Biochemist: The target is a DUF5666 domain-containing protein from Corallococcus, possibly a single domain of it.

Target sequence: MVDAIYTGMVYSVSSKEVVISDKGTHLPLEIGAGTRVLRDGKAISVTQLKEGEKVRAVVNLVGKSHTREIAVLTGAKARRAAGLR

Starting nanobody, numbered sequentially along the chain: QVQLQESGGGLVQAGGSLRLSCAASGSTSSIFFTGWYRQAPGKEREFVAGITSLGKTEYADSVKGRFTISRDNAKNTVYLQMNSLKPEDTAVYYCAVILRGTLFVRLDDESDYAYWGQGTQVTVSS

Predicted starting complex, target first:
Amino acid sequence: MVDAIYTGMVYSVSSKEVVISDKGTHLPLEIGAGTRVLRDGKAISVTQLKEGEKVRAVVNLVGKSHTREIAVLTGAKARRAAGLR
Amino acid sequence: QVQLQESGGGLVQAGGSLRLSCAASGSTSSIFFTGWYRQAPGKEREFVAGITSLGKTEYADSVKGRFTISRDNAKNTVYLQMNSLKPEDTAVYYCAVILRGTLFVRLDDESDYAYWGQGTQVTVSS
């Protein structure tokens, strides 16, 4: 199985979809029953994500893509992963 | 399998207003983003404004504060309210859609749009 890791800022959020953006590119990610959303290592509801938060998404690319995890990045991790500035 | 029809274009004096409509039919649940582009004579087609199926809006710098995009989900229609029109807004305006399932999209890249309307002329006289 092939997973891809993407980082970016939350562009929009709903219970079924999170769009992240990075340098003008948008990545619409479908949220399913198996998708984990994490902040500080703890599971949160997808609707607790806020626009502008920096995140790392793990997306499985076998067949139709689906999102395994979206984790909020904070502090130094957010700066390095998002490539701020 | 999405059809788009623009309407609402016409001739208007500088400082005036028009509201454009983009009515979608067919597989409308597959739409991720609806955008408006415009093309003036002798110029490249440029992004004007757009809206996601969830209501997130984007505007070109040249129209911010003057144009407002909105949607009516019951009618599968996106509206572009254009206020304080200037002669440089004169163009053919096109609506276009990006479908769900595209992994990476650029909202200002024409090649990411799967379906386009036929266009509606907007002419702003001084």

Structural biologist: All structures and binding effects here are computed rather than measured.

Biochemist: What does Val105Pro, in the binder's CDR3, do?

Structural biologist: It is inferior to the starting design by the score. Proline restricts the backbone and removes an amide hydrogen, but neither design has a reliable pose, so contacts cannot explain the result. The start remains the running best.

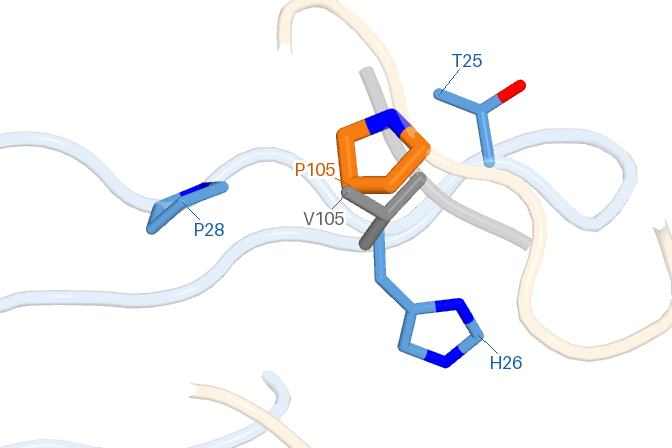
Val105Pro near target Thr25, His26 and Pro28, with the old side chain gray, the new one orange and target residues blue. Only one of the repeated predictions is pictured each time, with dashes for its possible hydrogen bonds; some don't hold up in repeat predictions, and the text doesn't count them.

Biochemist: And Phe32Trp + Lys56Arg, in CDR1 and CDR2?

Structural biologist: The score is about level. The edits preserve an aromatic ring and a positive charge, and the binder's placement stays uncertain. Neither is kept.

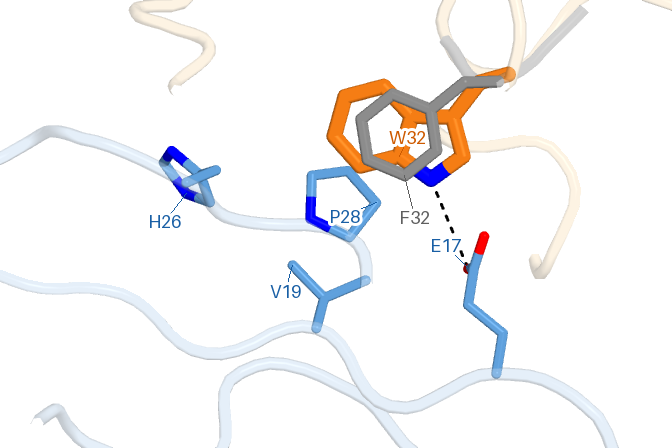
Phe32Trp with target Glu17, Val19, His26 and Pro28.

Biochemist: What about Arg106Glu in CDR3?

Structural biologist: That is predicted to destabilize the complex and is dropped. It reverses a charge, but without a trustworthy pose I cannot name a lost partner.

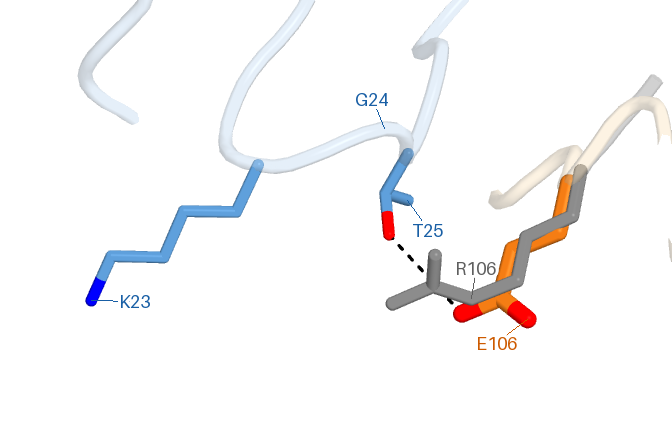
Arg106Glu with target Lys23, Gly24 and Thr25.

Biochemist: How does Phe33Ile in CDR1 fare?

Structural biologist: It is far superior by the score and becomes the running best. The binder now takes a defined pose, yet Ile33 makes no consistent contact with the target. The smaller, branched side chain may help the neighboring loops settle, though the contacts do not show that.

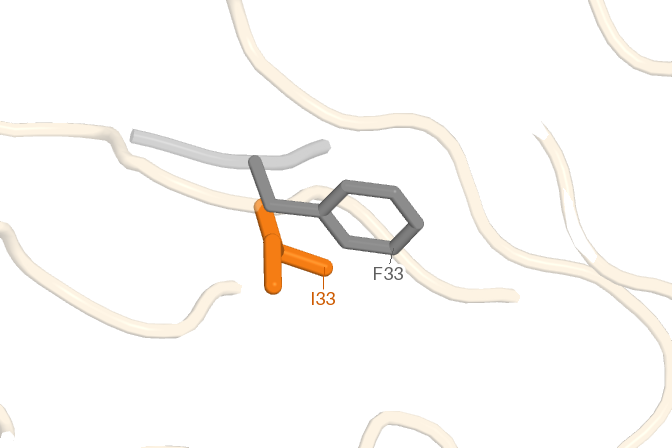
Phe33Ile, with no target residue close enough to draw.

Biochemist: What happens with Leu54Tyr + Leu107Tyr, in CDR2 and CDR3?

Structural biologist: The pair is predicted to destabilize the complex greatly. Binder Leu54 rests against target Ser12 and Ser14, while Leu107 grazes target His26. With two tyrosines, the pose becomes uncertain. The rings may be too bulky, but I cannot tell which edit is responsible. Both leucines stay.

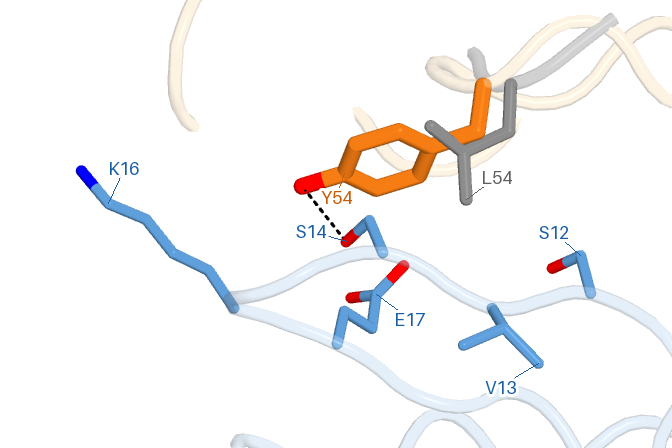
Leu54Tyr with target Ser12, Val13, Ser14, Lys16 and Glu17.

Biochemist: And Val105Trp in CDR3?

Structural biologist: This variant is superior by the score and is carried forward. Valine makes a backbone-to-backbone hydrogen bond with target His26. Tryptophan keeps it, adds another hydrogen bond to His26, and packs against both His26 and target Tyr11. Its broad ring probably suits those aromatic neighbors.

Other contacts shift too. Binder Thr52 and Glu58 now pack against Tyr11, while binder Phe32 loses its packing with target Pro28 and Leu54 leaves the two serines.

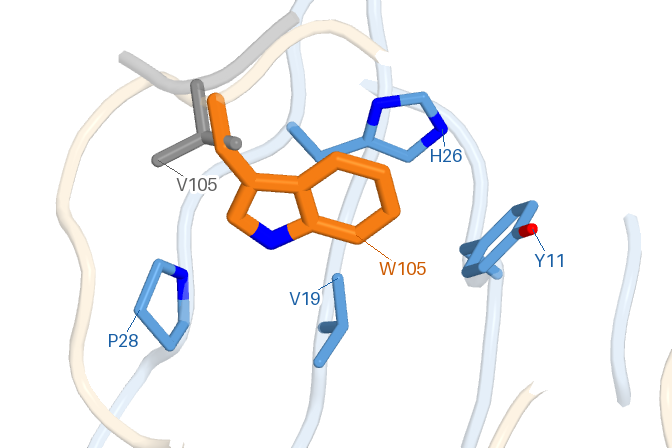
Val105Trp with target Tyr11, Val19, His26 and Pro28.

Biochemist: What comes of Thr102Ile + Leu103Trp in the same loop?

Structural biologist: Together they are predicted to stabilize the complex, giving a new running best. Binder Thr102 only brushes target Pro28, and isoleucine brushes both Pro28 and His26. Binder Leu103 packs against Pro28 alone, whereas tryptophan also reaches target Leu27, Leu61 and Ser65. Covering more of this largely hydrophobic patch is a plausible reason, but neither edit appears alone, so the gain belongs to the pair.

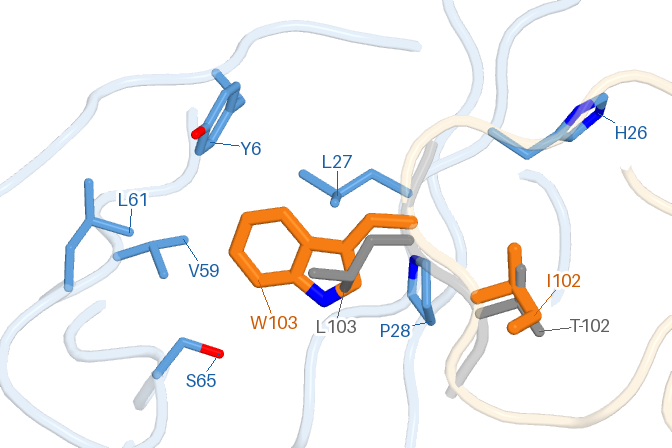
Thr102Ile + Leu103Trp with target Tyr6, His26, Leu27, Pro28, Val59, Leu61 and Ser65.

Biochemist: How about Asp112Ser, later in CDR3?

Structural biologist: By the score it is superior, so it joins the running best. It removes a negative charge, but neither side chain touches the target consistently, and the contacts leave the gain unexplained.

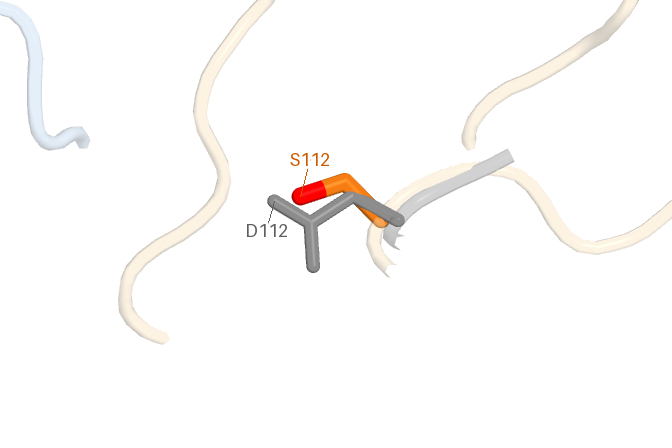
Asp112Ser, with no target residue near enough to show.

Biochemist: What does Trp105Pro do on this background?

Structural biologist: It is far inferior by the score, and tryptophan stays. Binder Trp105 packs against target Tyr11 and His26 and hydrogen bonds to His26, while the proline variant has no dependable pose. Proline lacks the large ring and cannot donate a backbone hydrogen bond. Since it also trails valine in the starting design, the backbone probably matters as well as the packing.

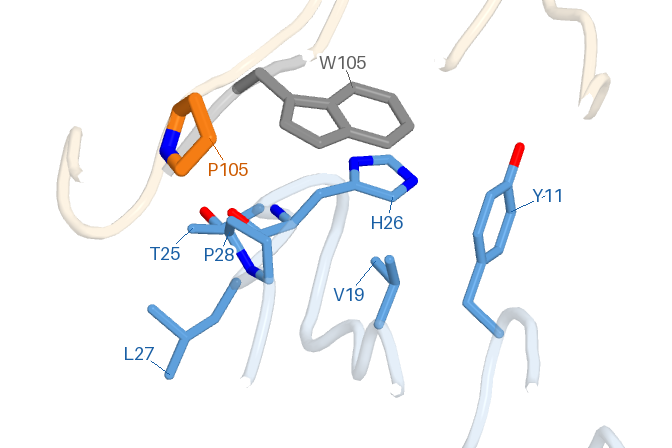
Trp105Pro with target Tyr11, Val19, Thr25, His26, Leu27 and Pro28.

Biochemist: And Arg106Glu, now applied to the running best?

Structural biologist: A large destabilization of the complex is predicted. Binder Arg106 hydrogen bonds to the backbone of target Lys23 and to Thr25, and lies against Gly24 and Thr25. With glutamate, no reliable pose remains. A shorter, negative side chain presumably cannot replace arginine as a hydrogen bond donor to this turn. The edit is dropped.

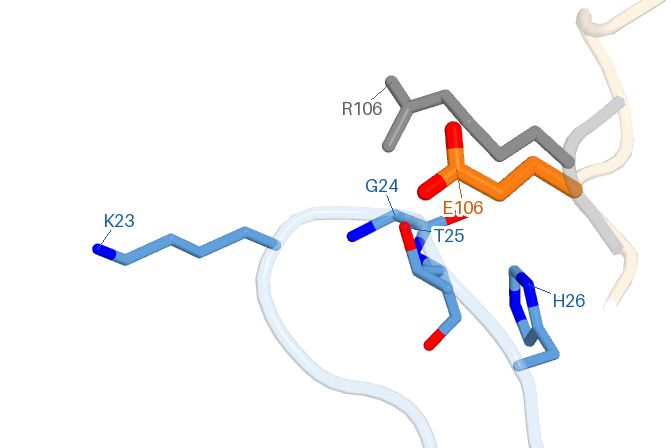
Arg106Glu laid onto the earlier design's pose, with target Lys23, Gly24, Thr25 and His26.

Biochemist: What about Lys56Asn in CDR2?

Structural biologist: The variant is far inferior by the score and is set aside. Binder Lys56 packs against target Tyr11 and forms a salt bridge with target Glu51. Asparagine is short and neutral, so it probably serves neither role, and the pose becomes uncertain.

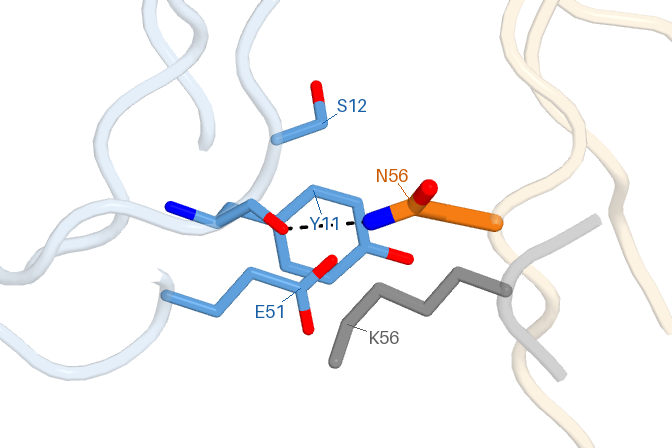
Lys56Asn with target Tyr11, Ser12 and Glu51.

Biochemist: And Lys56His?

Structural biologist: This too is predicted to destabilize the complex greatly, again leaving no dependable pose. Histidine offers a ring that might meet target Tyr11, but it is shorter than lysine and mostly uncharged at neutral pH. That suggests the position needs a positive charge able to reach target Glu51. Lysine stays.

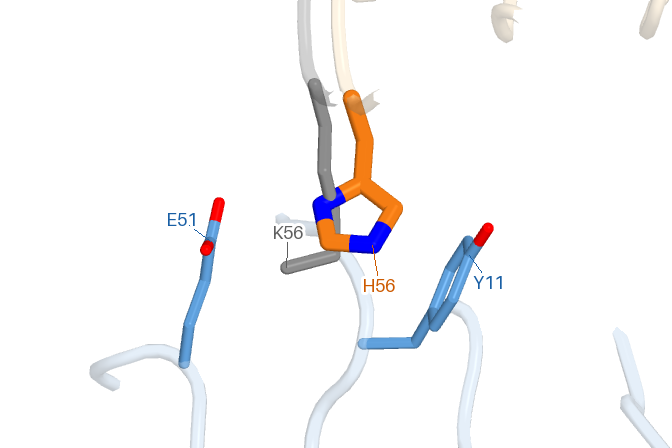
Lys56His with target Tyr11 and Glu51.

Biochemist: How does Arg106His compare with the running best?

Structural biologist: It is inferior by the score, though it retains a pose. Histidine still packs against target Gly24 and Thr25 and makes a hydrogen bond to the Gly24 backbone, but arginine's bonds to Lys23 and Thr25 are gone. It can donate a hydrogen bond, which may explain why it loses less than glutamate. Arginine is kept.

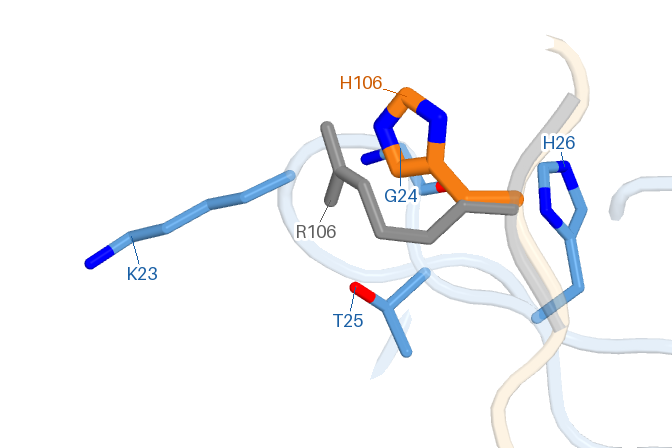
Arg106His with target Lys23, Gly24, Thr25 and His26.

Biochemist: What is the effect of Gly101Ser in CDR3?

Structural biologist: The prediction is a greatly destabilized complex, so glycine stays. Binder Gly101 only skims target Glu17 and Pro28, yet with serine the placement becomes unreliable. Such light contacts hardly explain that. The loop may need a backbone shape that favors glycine, or may lack room for a side chain.

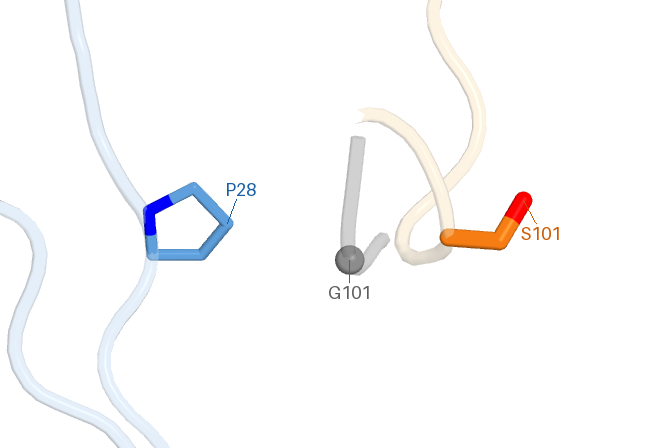
Gly101Ser with target Pro28.

Biochemist: And Leu107Ile, also in CDR3?

Structural biologist: That variant is inferior by the score and is not kept. Both side chains just graze target Tyr11, so the contacts do not distinguish them. Isoleucine branches closer to the backbone, which might suit the loop less well.

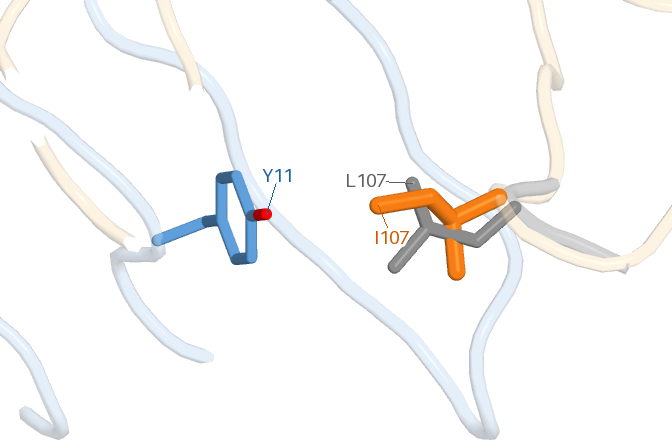
Leu107Ile with target Tyr11.

Biochemist: What does Lys56Arg do by itself?

Structural biologist: It roughly ties by the score, so the running best keeps lysine. Arginine preserves the packing against target Tyr11 and the salt bridge with Glu51, and adds a hydrogen bond to the Tyr11 backbone with no evident benefit. Either long, positive side chain seems to serve.

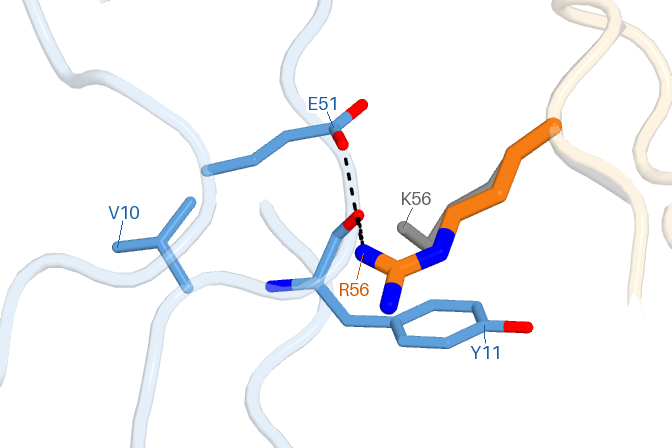
Lys56Arg with target Val10, Tyr11 and Glu51.

Biochemist: Which design is best overall?

Structural biologist: The one carrying Phe33Ile + Thr102Ile + Leu103Trp + Val105Trp + Asp112Ser. It is far superior to the start by the score, and its interface is predicted with confidence.

Final sequence: QVQLQESGGGLVQAGGSLRLSCAASGSTSSIFITGWYRQAPGKEREFVAGITSLGKTEYADSVKGRFTISRDNAKNTVYLQMNSLKPEDTAVYYCAVILRGIWFWRLDDESSYAYWGQGTQVTVSS

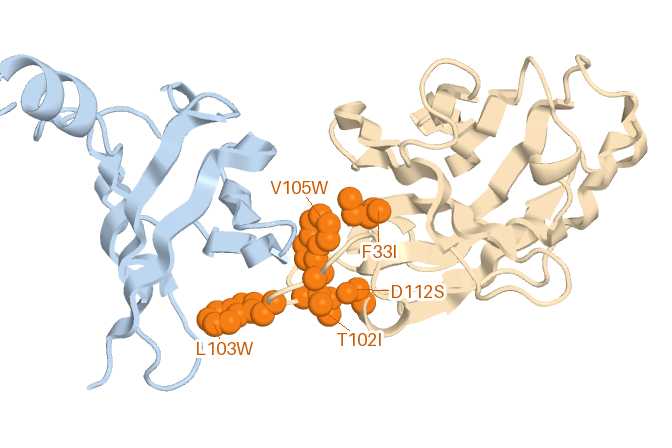
The whole final complex, with the target pale blue, the binder pale orange and side chains that differ from the start as orange spheres.

Biochemist: So what does this target want from a binder?

Structural biologist: The predictions favor a CDR3 that pairs its backbone with target His26, through binder Phe104 and Trp105, and lays large aromatic side chains around it. Trp103, introduced together with Ile102, covers target Leu27, Pro28, Leu61 and Ser65. Phe104 packs against target Tyr6, Thr25 and Leu27, and Trp105 against Tyr11 and His26.

They also favor long, positive side chains nearby: arginine at binder position 106 for the target's Lys23 to Thr25 turn, and lysine or arginine at 56 for target Tyr11 and Glu51. In the modelled complex, binder Arg100 adds a salt bridge to target Glu17, Thr52 and Glu58 meet target Tyr11, and Phe32 rests on target Val19, though no variant isolates their contributions. Ile33 and Ser112 are favored despite making no consistent contact.

In the binder, the predictions argue against proline at 105, glutamate or histidine at 106, asparagine or histidine at 56, serine at 101, isoleucine at 107, and tyrosines at 54 and 107 together.